The target was the chemotaxis protein CheY from Halobacterium salinarum.

Target sequence: AKQVLLVDDSEFMRNLLREILEEEFEIADEAENGVEAVEMYKEYDPDLVMMDIVMPIRDGIEATSEIKEFDAGAHIIMCTSIGQEEKMKKAVKAGADGYITKPFQKPSVMDAISDVLTA

Starting nanobody, numbered sequentially along the chain: QVQLVESGGGMVQPGGSLRLSCAASGFTFPIILMSWVRRAPGKGPEWVSTIYVSSGATSYADSVKGRFTISRDNAKNTLYLQMNSLKPEDTALYYCARTVEESPGYYRIHWGQGTQVTVSS

Here is the predicted structure of the unmutated complex.
Amino acid sequence: AKQVLLVDDSEFMRNLLREILEEEFEIADEAENGVEAVEMYKEYDPDLVMMDIVMPIRDGIEATSEIKEFDAGAHIIMCTSIGQEEKMKKAVKAGADGYITKPFQKPSVMDAISDVLTA
Amino acid sequence: QVQLVESGGGMVQPGGSLRLSCAASGFTFPIILMSWVRRAPGKGPEWVSTIYVSSGATSYADSVKGRFTISRDNAKNTLYLQMNSLKPEDTALYYCARTVEESPGYYRIHWGQGTQVTVSS
């Protein structure tokens, strides 16, 4: 089964993503900040990371950049608030494969994952 | 089939100029923005410049401001990066990227294969 690492400092958001994904994907672990995300990526070698941008200690932009430096082939979908061109630019800066906007809708999340994993 | 192909890289002496091109084909979704990103040896990606499709607005990293110019040719479906006053620290593999909205709430970033720029005596 494909393994997904969930990274978001909000327990509510991680629960929502787990509910969307757990029937079809294995959740490798859950991280609450960018430092944990990088450590867990190295530990679990997940097939995909769902990465929130705004988090304490280390944000998702920095974490994504670090993971891509370590593993250029990493698949990372960033999660962000809707409608901001600045956040779109930041996702490109980090080297992300794509991003989805909050609040999460299952069809959009599943489309994003399918596209990234089959590309 | 979506495709981005960069060209125009090469070796140039400090102070020289290069113009990178990125030809696109197969895109059917609305394009939101286009960008240049570079990877120096052993480093992660570094954003260089972005042009926003709807407004035409451009932005640049501080390290290249005043030296690099992003532009596009819609008729040729091509993105450009004019690089002047090149420095050794500009040495990197340069990628173009396009961000498209594939469905409501989902934005896909498409990456090219990169073109090498080496600034060295």

All structures, and all judgements of whether a mutation strengthened, weakened or preserved binding, were computed rather than measured.

## Variant 1: Y107V

For Y107V, the model predicted essentially unaltered binding, and the starting design remained the baseline. In CDR3, Y107 had packed against target M88, Y99 and T101. Valine kept only the packing and backbone hydrogen bond with Y99, while framework G44 and P45 gained contacts elsewhere. The backbone pairing therefore appeared to matter more than the aromatic ring.

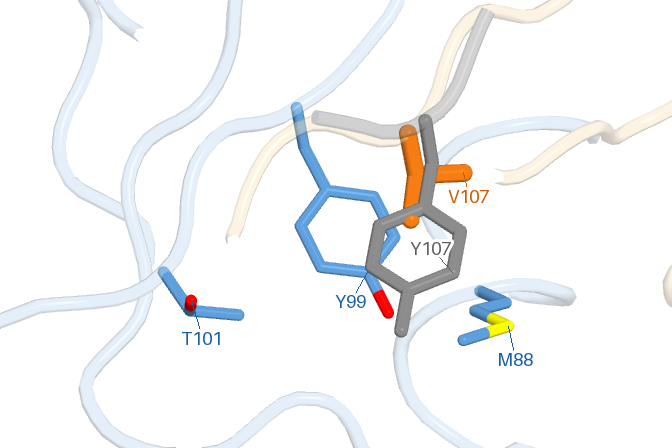
Y107V beside target M88, Y99 and T101, with the old side chain in gray, the new one in orange and target residues in blue. Dashes in these pictures mark polar contacts in a single prediction; the text follows the consensus of the predictions, so the two can differ.

## Variant 2: M34D and V53A

The computed effect of M34D with V53A was neutral, and neither was retained. These CDR1 and CDR2 positions made no steady contact with CheY before or after mutation, which may explain their tolerance. Binder Y52 gained a hydrogen bond to target E85, while binder Y106 lost one to target D115.

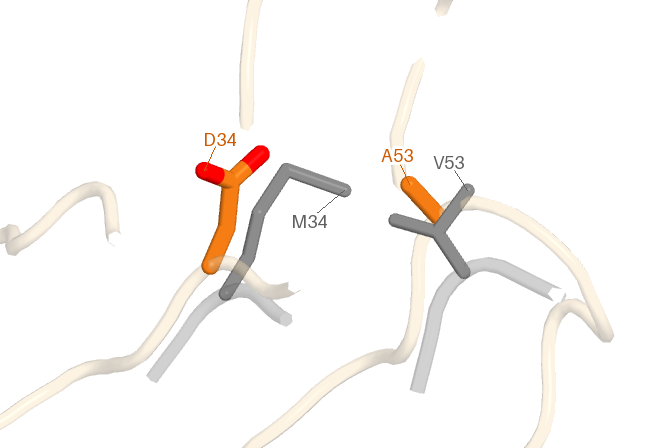
M34D and V53A, with no target residue near enough to be drawn.

## Variant 3: Y52R

According to the structural model, Y52R left binding about the same, so the baseline stood. The CDR2 tyrosine had rested against target E85, and arginine preserved that contact while adding a salt bridge. Losses at binder W47, P104 and Y107 may have offset the new charge pair, although other contacts also formed.

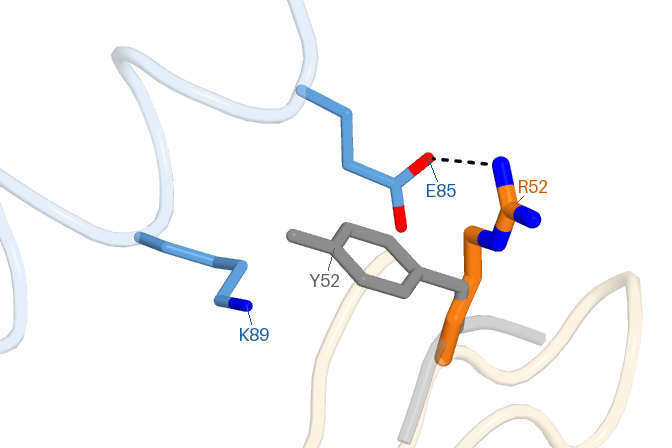
Y52R with target E85 and K89.

## Variant 4: I31T and A57S

When I31T and A57S were introduced into the baseline, predicted binding declined, and the pair was discarded. Neither I31 in CDR1 nor A57 in CDR2 had touched the target consistently, and the variant could not be placed on CheY with confidence. The contacts did not explain the decline.

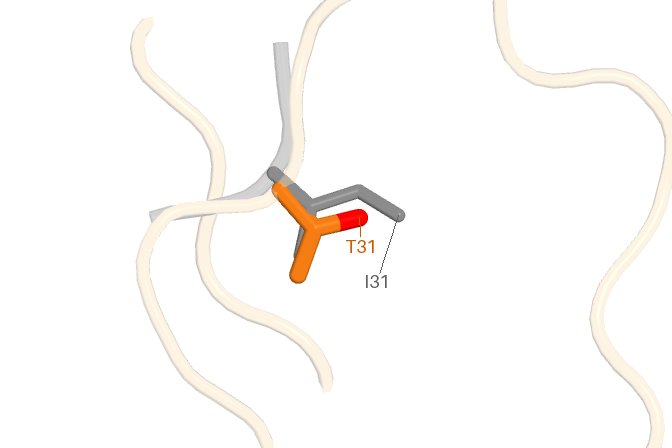
I31T, with no target residue close enough to show.

## Variant 5: E102K and I109K

Modelling of E102K with I109K indicated impaired binding, and the baseline was kept. Within CDR3, E102 had lain near the like charge of target D115, whereas I109 had packed against target A91, V92, A96, D97 and G98 and paired with the D97 backbone. No reliable complex emerged. Placing a charge on that largely nonpolar patch was the likelier cause, although this variant did not separate the mutations.

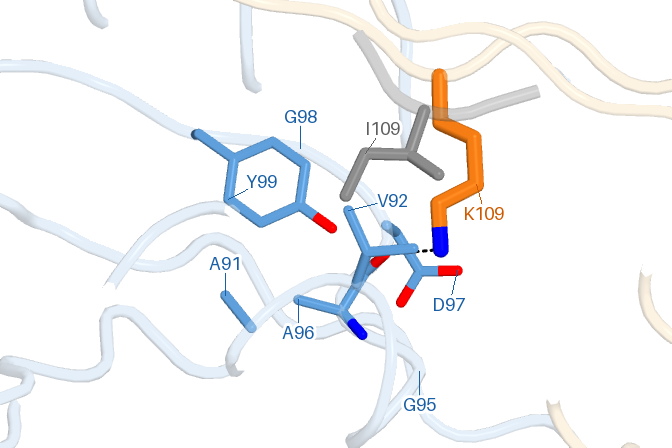
I109K among target A91, V92 and G95 through Y99.

## Variant 6: S35Y and S59E

The predicted effect of S35Y with S59E was unfavorable, and both were dropped. S35 in CDR1 had only grazed target V92, as S59 in CDR2 had grazed target K89. The variant's binding mode was uncertain. Tyrosine may have been too bulky for the space around serine, but a contribution from the glutamate could not be excluded.

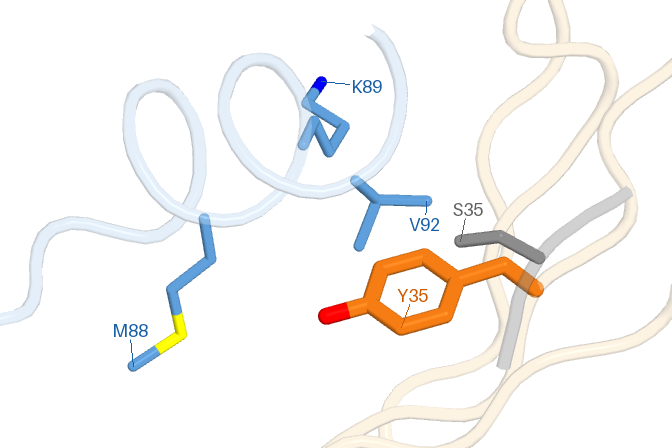
S35Y with target M88, K89 and V92.

## Variant 7: G105L and R108H

In the model, G105L with R108H left binding largely unaffected, and the pair was not adopted. In CDR3, L105 preserved glycine's backbone hydrogen bond with target T101 and added packing against Q105 and S108. H108 rested on target D115, which arginine had only brushed. These gains may have been balanced by losses, including the hydrogen bonds from binder P104 and Y106 to target S108 and D115, respectively.

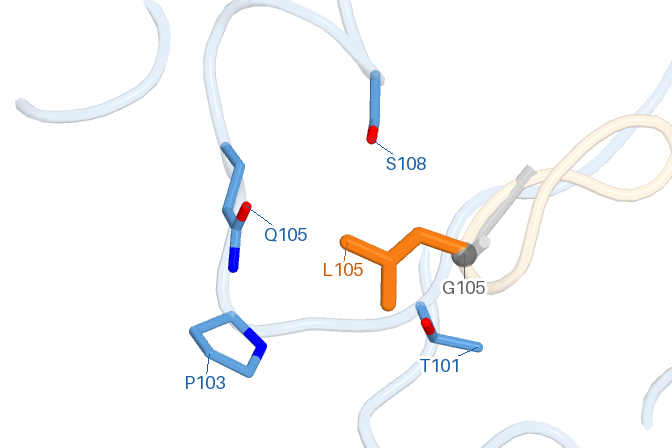
G105L with target T101, P103, Q105 and S108.

## Variant 8: S103R and I109S

With S103R and I109S in CDR3, computed binding weakened, and the baseline stood. S103 had made only marginal contact with target S108 and D111, whereas I109 had covered the patch around target V92. No dependable pose was obtained. A second decline involving I109 suggested a need for its hydrophobic bulk, though again it had not been mutated alone.

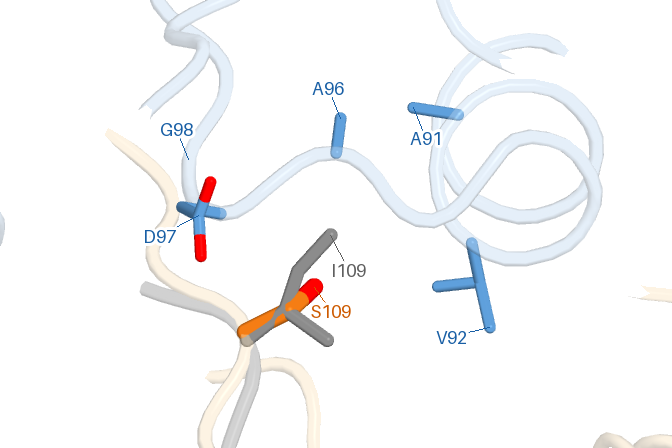
I109S with target A91, V92, A96, D97 and G98.

## Variant 9: A57S and E101R

For A57S with E101R, the model predicted improved binding, and this variant became the baseline. Neither position 57 in CDR2 nor position 101 in CDR3 had a steady target partner before or after, so direct contacts offered no explanation. Replacing a negative charge with a positive one may have suited the acidic target at longer range, but neither mutation was tested alone.

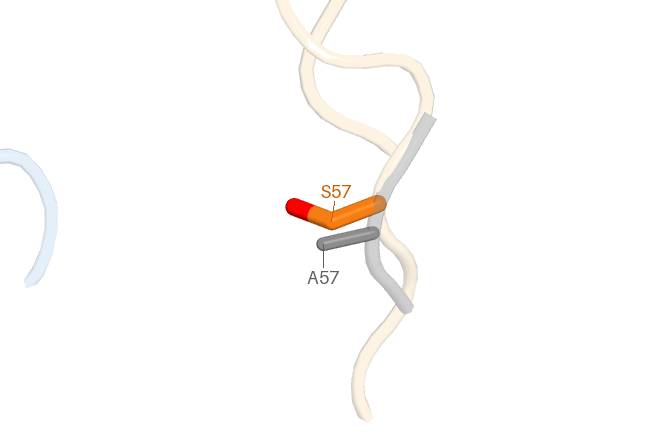
A57S, with no target residue within drawing distance.

## Variant 10: T99D and S103T

The computed effect of T99D with S103T was strongly unfavorable, and the pair was rejected. In CDR3, T99 had packed against the target's Y99, while S103 had scarcely reached target D111. The complex could no longer be modelled confidently. The cost of burying a carboxylate beside an aromatic ring seemed a more plausible cause than the conservative change at position 103.

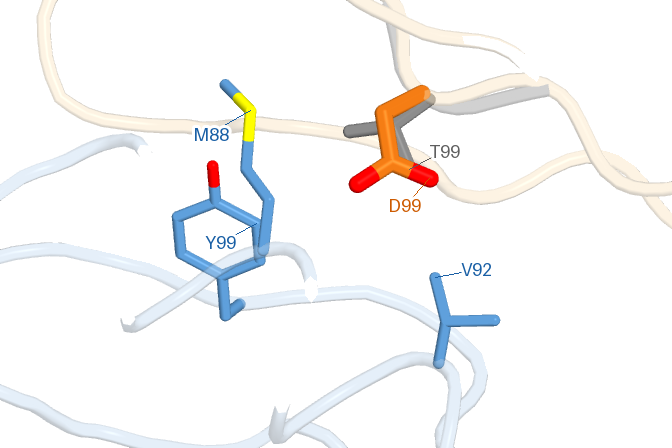
T99D with target M88, V92 and Y99.

## Variant 11: Y52K

According to the structural model, Y52K slightly decreased binding, so tyrosine was retained. Y52 had packed against target E85 and hydrogen-bonded to its backbone. Lysine kept the packing but exchanged that bond for a salt bridge, while binder W47, T99 and P104 lost contacts and L33 and R39 gained others. As with arginine, pairing a charge with E85 brought no net predicted benefit, perhaps because exposed salt bridges compete with water.

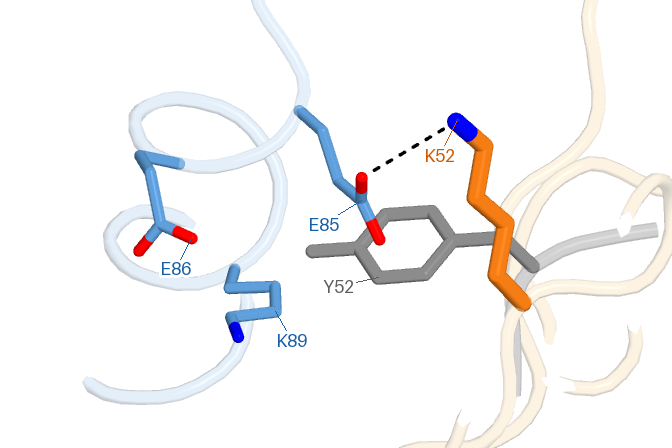
Y52K with target E85, E86 and K89.

## Variant 12: S59Q and Y107F

When S59Q and Y107F were introduced, predicted binding held steady, and the baseline was unchanged. Glutamine formed a hydrogen bond to target K89, which the shorter serine had hardly touched. F107 maintained the packing on target M88 and Y99 and the backbone bond to Y99, and also reached T101. The tyrosine hydroxyl thus appeared dispensable.

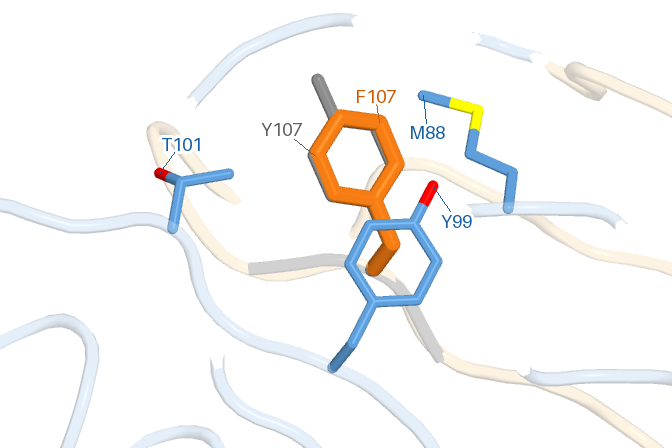
Y107F with target M88, Y99 and T101.

## Variant 13: A97R

Modelling of A97R indicated severely impaired binding, and alanine was kept. At the base of CDR3, A97 had only lightly touched target V92, and with arginine there the model found no convincing arrangement of the two proteins. The light contact probably reflected a confined, nonpolar space that could not accept a long, charged side chain.

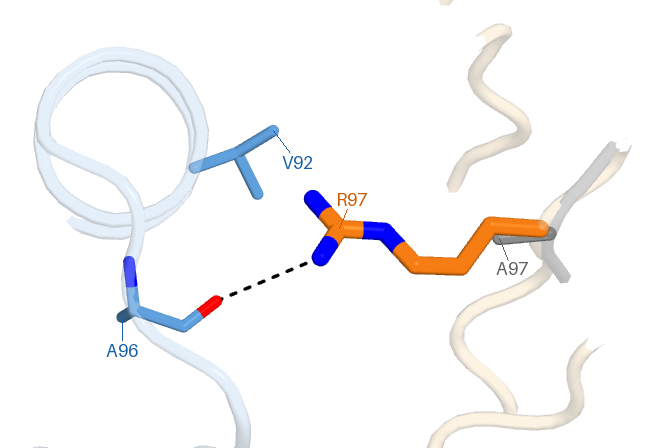
A97R with target V92 and A96, the old binder superimposed on the new pose.

## Variant 14: E102N and I109Y

The predicted effect of E102N with I109Y was markedly unfavorable, and neither was carried forward. Asparagine removed a negative charge near target D115, which would not be expected to hurt. Tyrosine replaced an isoleucine fitted against target A91, V92 and A96 through Y99, and its ring may have disrupted that fit and the backbone bond to D97. With two mutations and no trustworthy pose, this remained an inference.

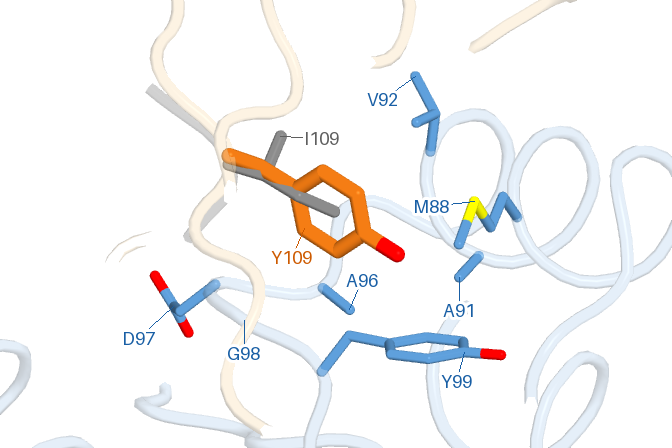
I109Y with target M88, A91, V92 and A96 through Y99.

## Variant 15: G105H and Y106I

In the model, G105H with Y106I probably decreased binding, and the baseline stood. H105 retained the backbone bond to target T101 and made a further hydrogen bond to it. Y106 had packed on target A112 and D115 and hydrogen-bonded to D115, whereas isoleucine lay against S108 and A112. Losing the D115 interaction may have outweighed the gain, though the two effects were not separated.

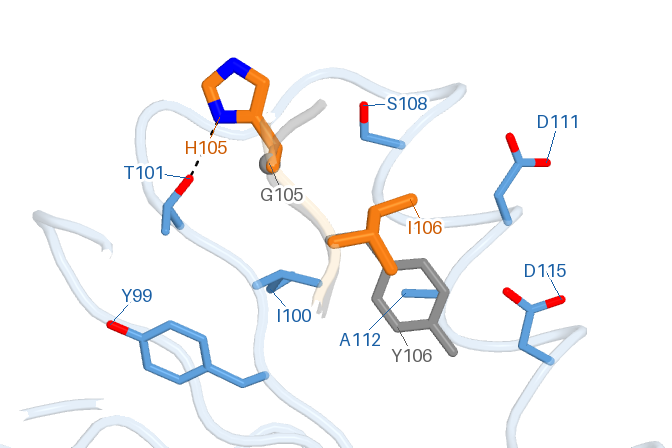
G105H and Y106I with nearby target residues, including T101, S108, A112 and D115.

## Variant 16: T99L and G105V

When T99L and G105V were introduced, predicted binding improved greatly, and both entered the baseline. Where binder T99 had touched target Y99, leucine packed against M88 and V92 on the target helix. V105 kept the backbone bond to target T101. Framework R39 gained a hydrogen bond to the target's K68 backbone, and binder P104 lost its bond to target S108. Better hydrophobic packing by leucine was a plausible explanation, consistent with the decline seen with aspartate, but valine might also have contributed by stiffening the loop.

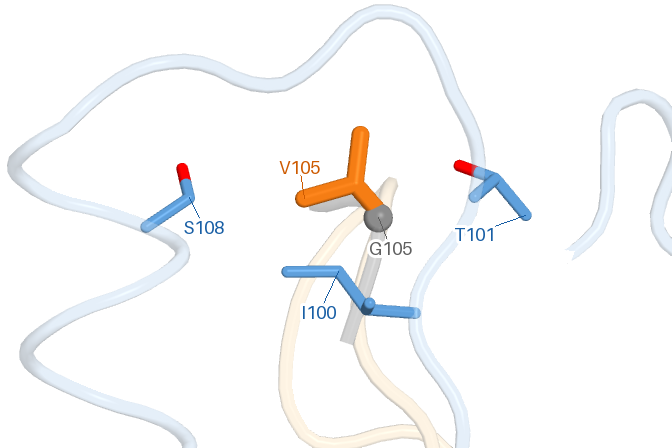
G105V with target I100, T101 and S108.

## Variant 17: A97F and Y107L

For A97F with Y107L, the model predicted greatly impaired binding, and the pair was discarded. A97 had lain just within reach of target V92, and Y107 had packed on target M88 and Y99. The variant's placement was too uncertain to interpret. Because position 107 had tolerated valine and phenylalanine, whereas position 97 had not tolerated arginine, crowding by F97 was the more likely cause.

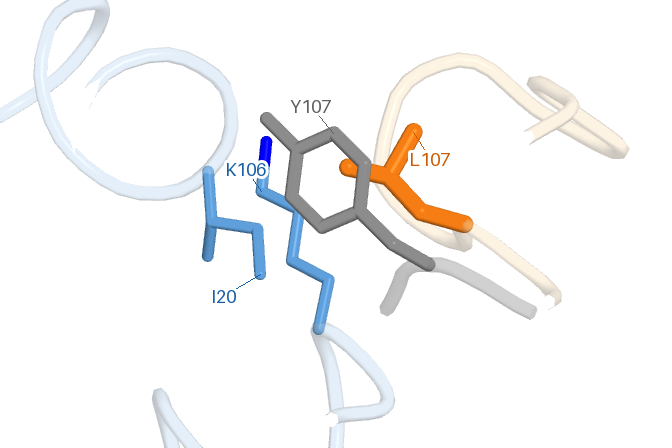
Y107L with target I20 and K106, the old binder superimposed on the new pose.

## Variant 18: E102K

The computed effect of E102K alone was slightly favorable, and it joined the baseline. Glutamate had placed a negative charge near target D115, and lysine turned that presumed repulsion into a salt bridge. This supported the view that I109K had driven the decline in variant 5, although the baseline had changed since then.

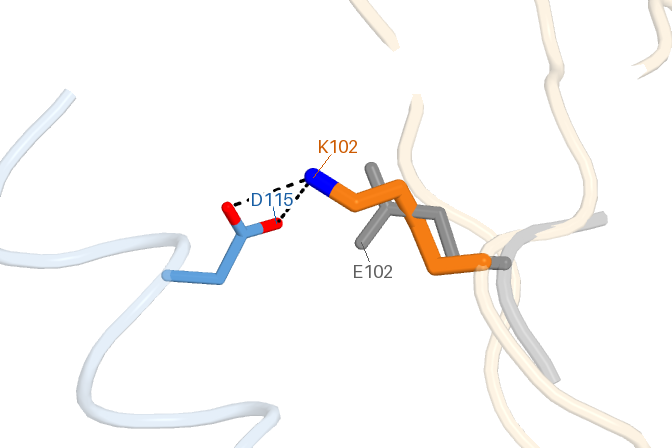
E102K with target D115.

## The resulting design and its interface

The best design carried A57S, T99L, E101R, E102K and G105V. It was predicted to bind far better than the starting nanobody, and its interface was modelled with confidence.

Final sequence: QVQLVESGGGMVQPGGSLRLSCAASGFTFPIILMSWVRRAPGKGPEWVSTIYVSSGSTSYADSVKGRFTISRDNAKNTLYLQMNSLKPEDTALYYCARLVRKSPVYYRIHWGQGTQVTVSS

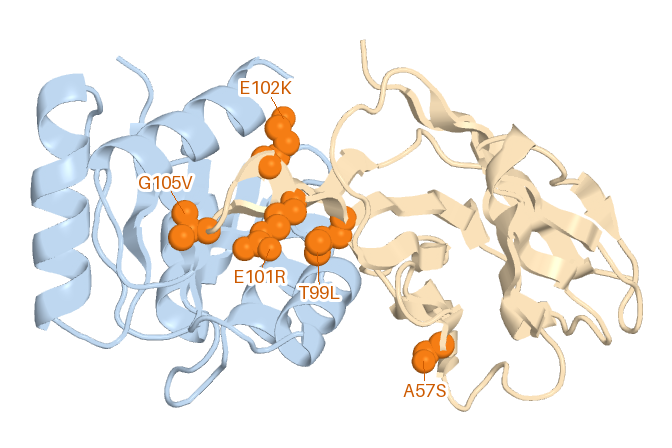
The final complex, with the target in pale blue, the binder in pale orange and side chains that differ from the start as orange spheres.

The predictions favored a CDR3 that ran along a strand of CheY, with binder positions 105, 107 and 109 making backbone hydrogen bonds to target T101, Y99 and D97, respectively. Positions 105 and 107 each accepted several uncharged residues. Beside this pairing, binder L99, I109 and W111 covered the nonpolar surface around target M88 and V92. Leucine at 99, introduced together with valine at 105, accompanied the largest gain, and every variant that replaced I109 fared worse.

Around target D115, the predictions favored a hydrogen-bonding tyrosine at binder position 106 and, modestly, a positive charge at 102. Binder R108 also formed a salt bridge with D115 in the final model. On the helical face, binder W47 packed against target K89 and K93, and binder Y52 against target E85, where a basic replacement offered no advantage.

The predictions argued most clearly against bulky residues at binder position 97, where alanine appeared to suit the space available. From paired mutations, they also argued against an acid at 99, against charged, small polar or aromatic replacements for I109 and, more tentatively, against a large side chain at 35.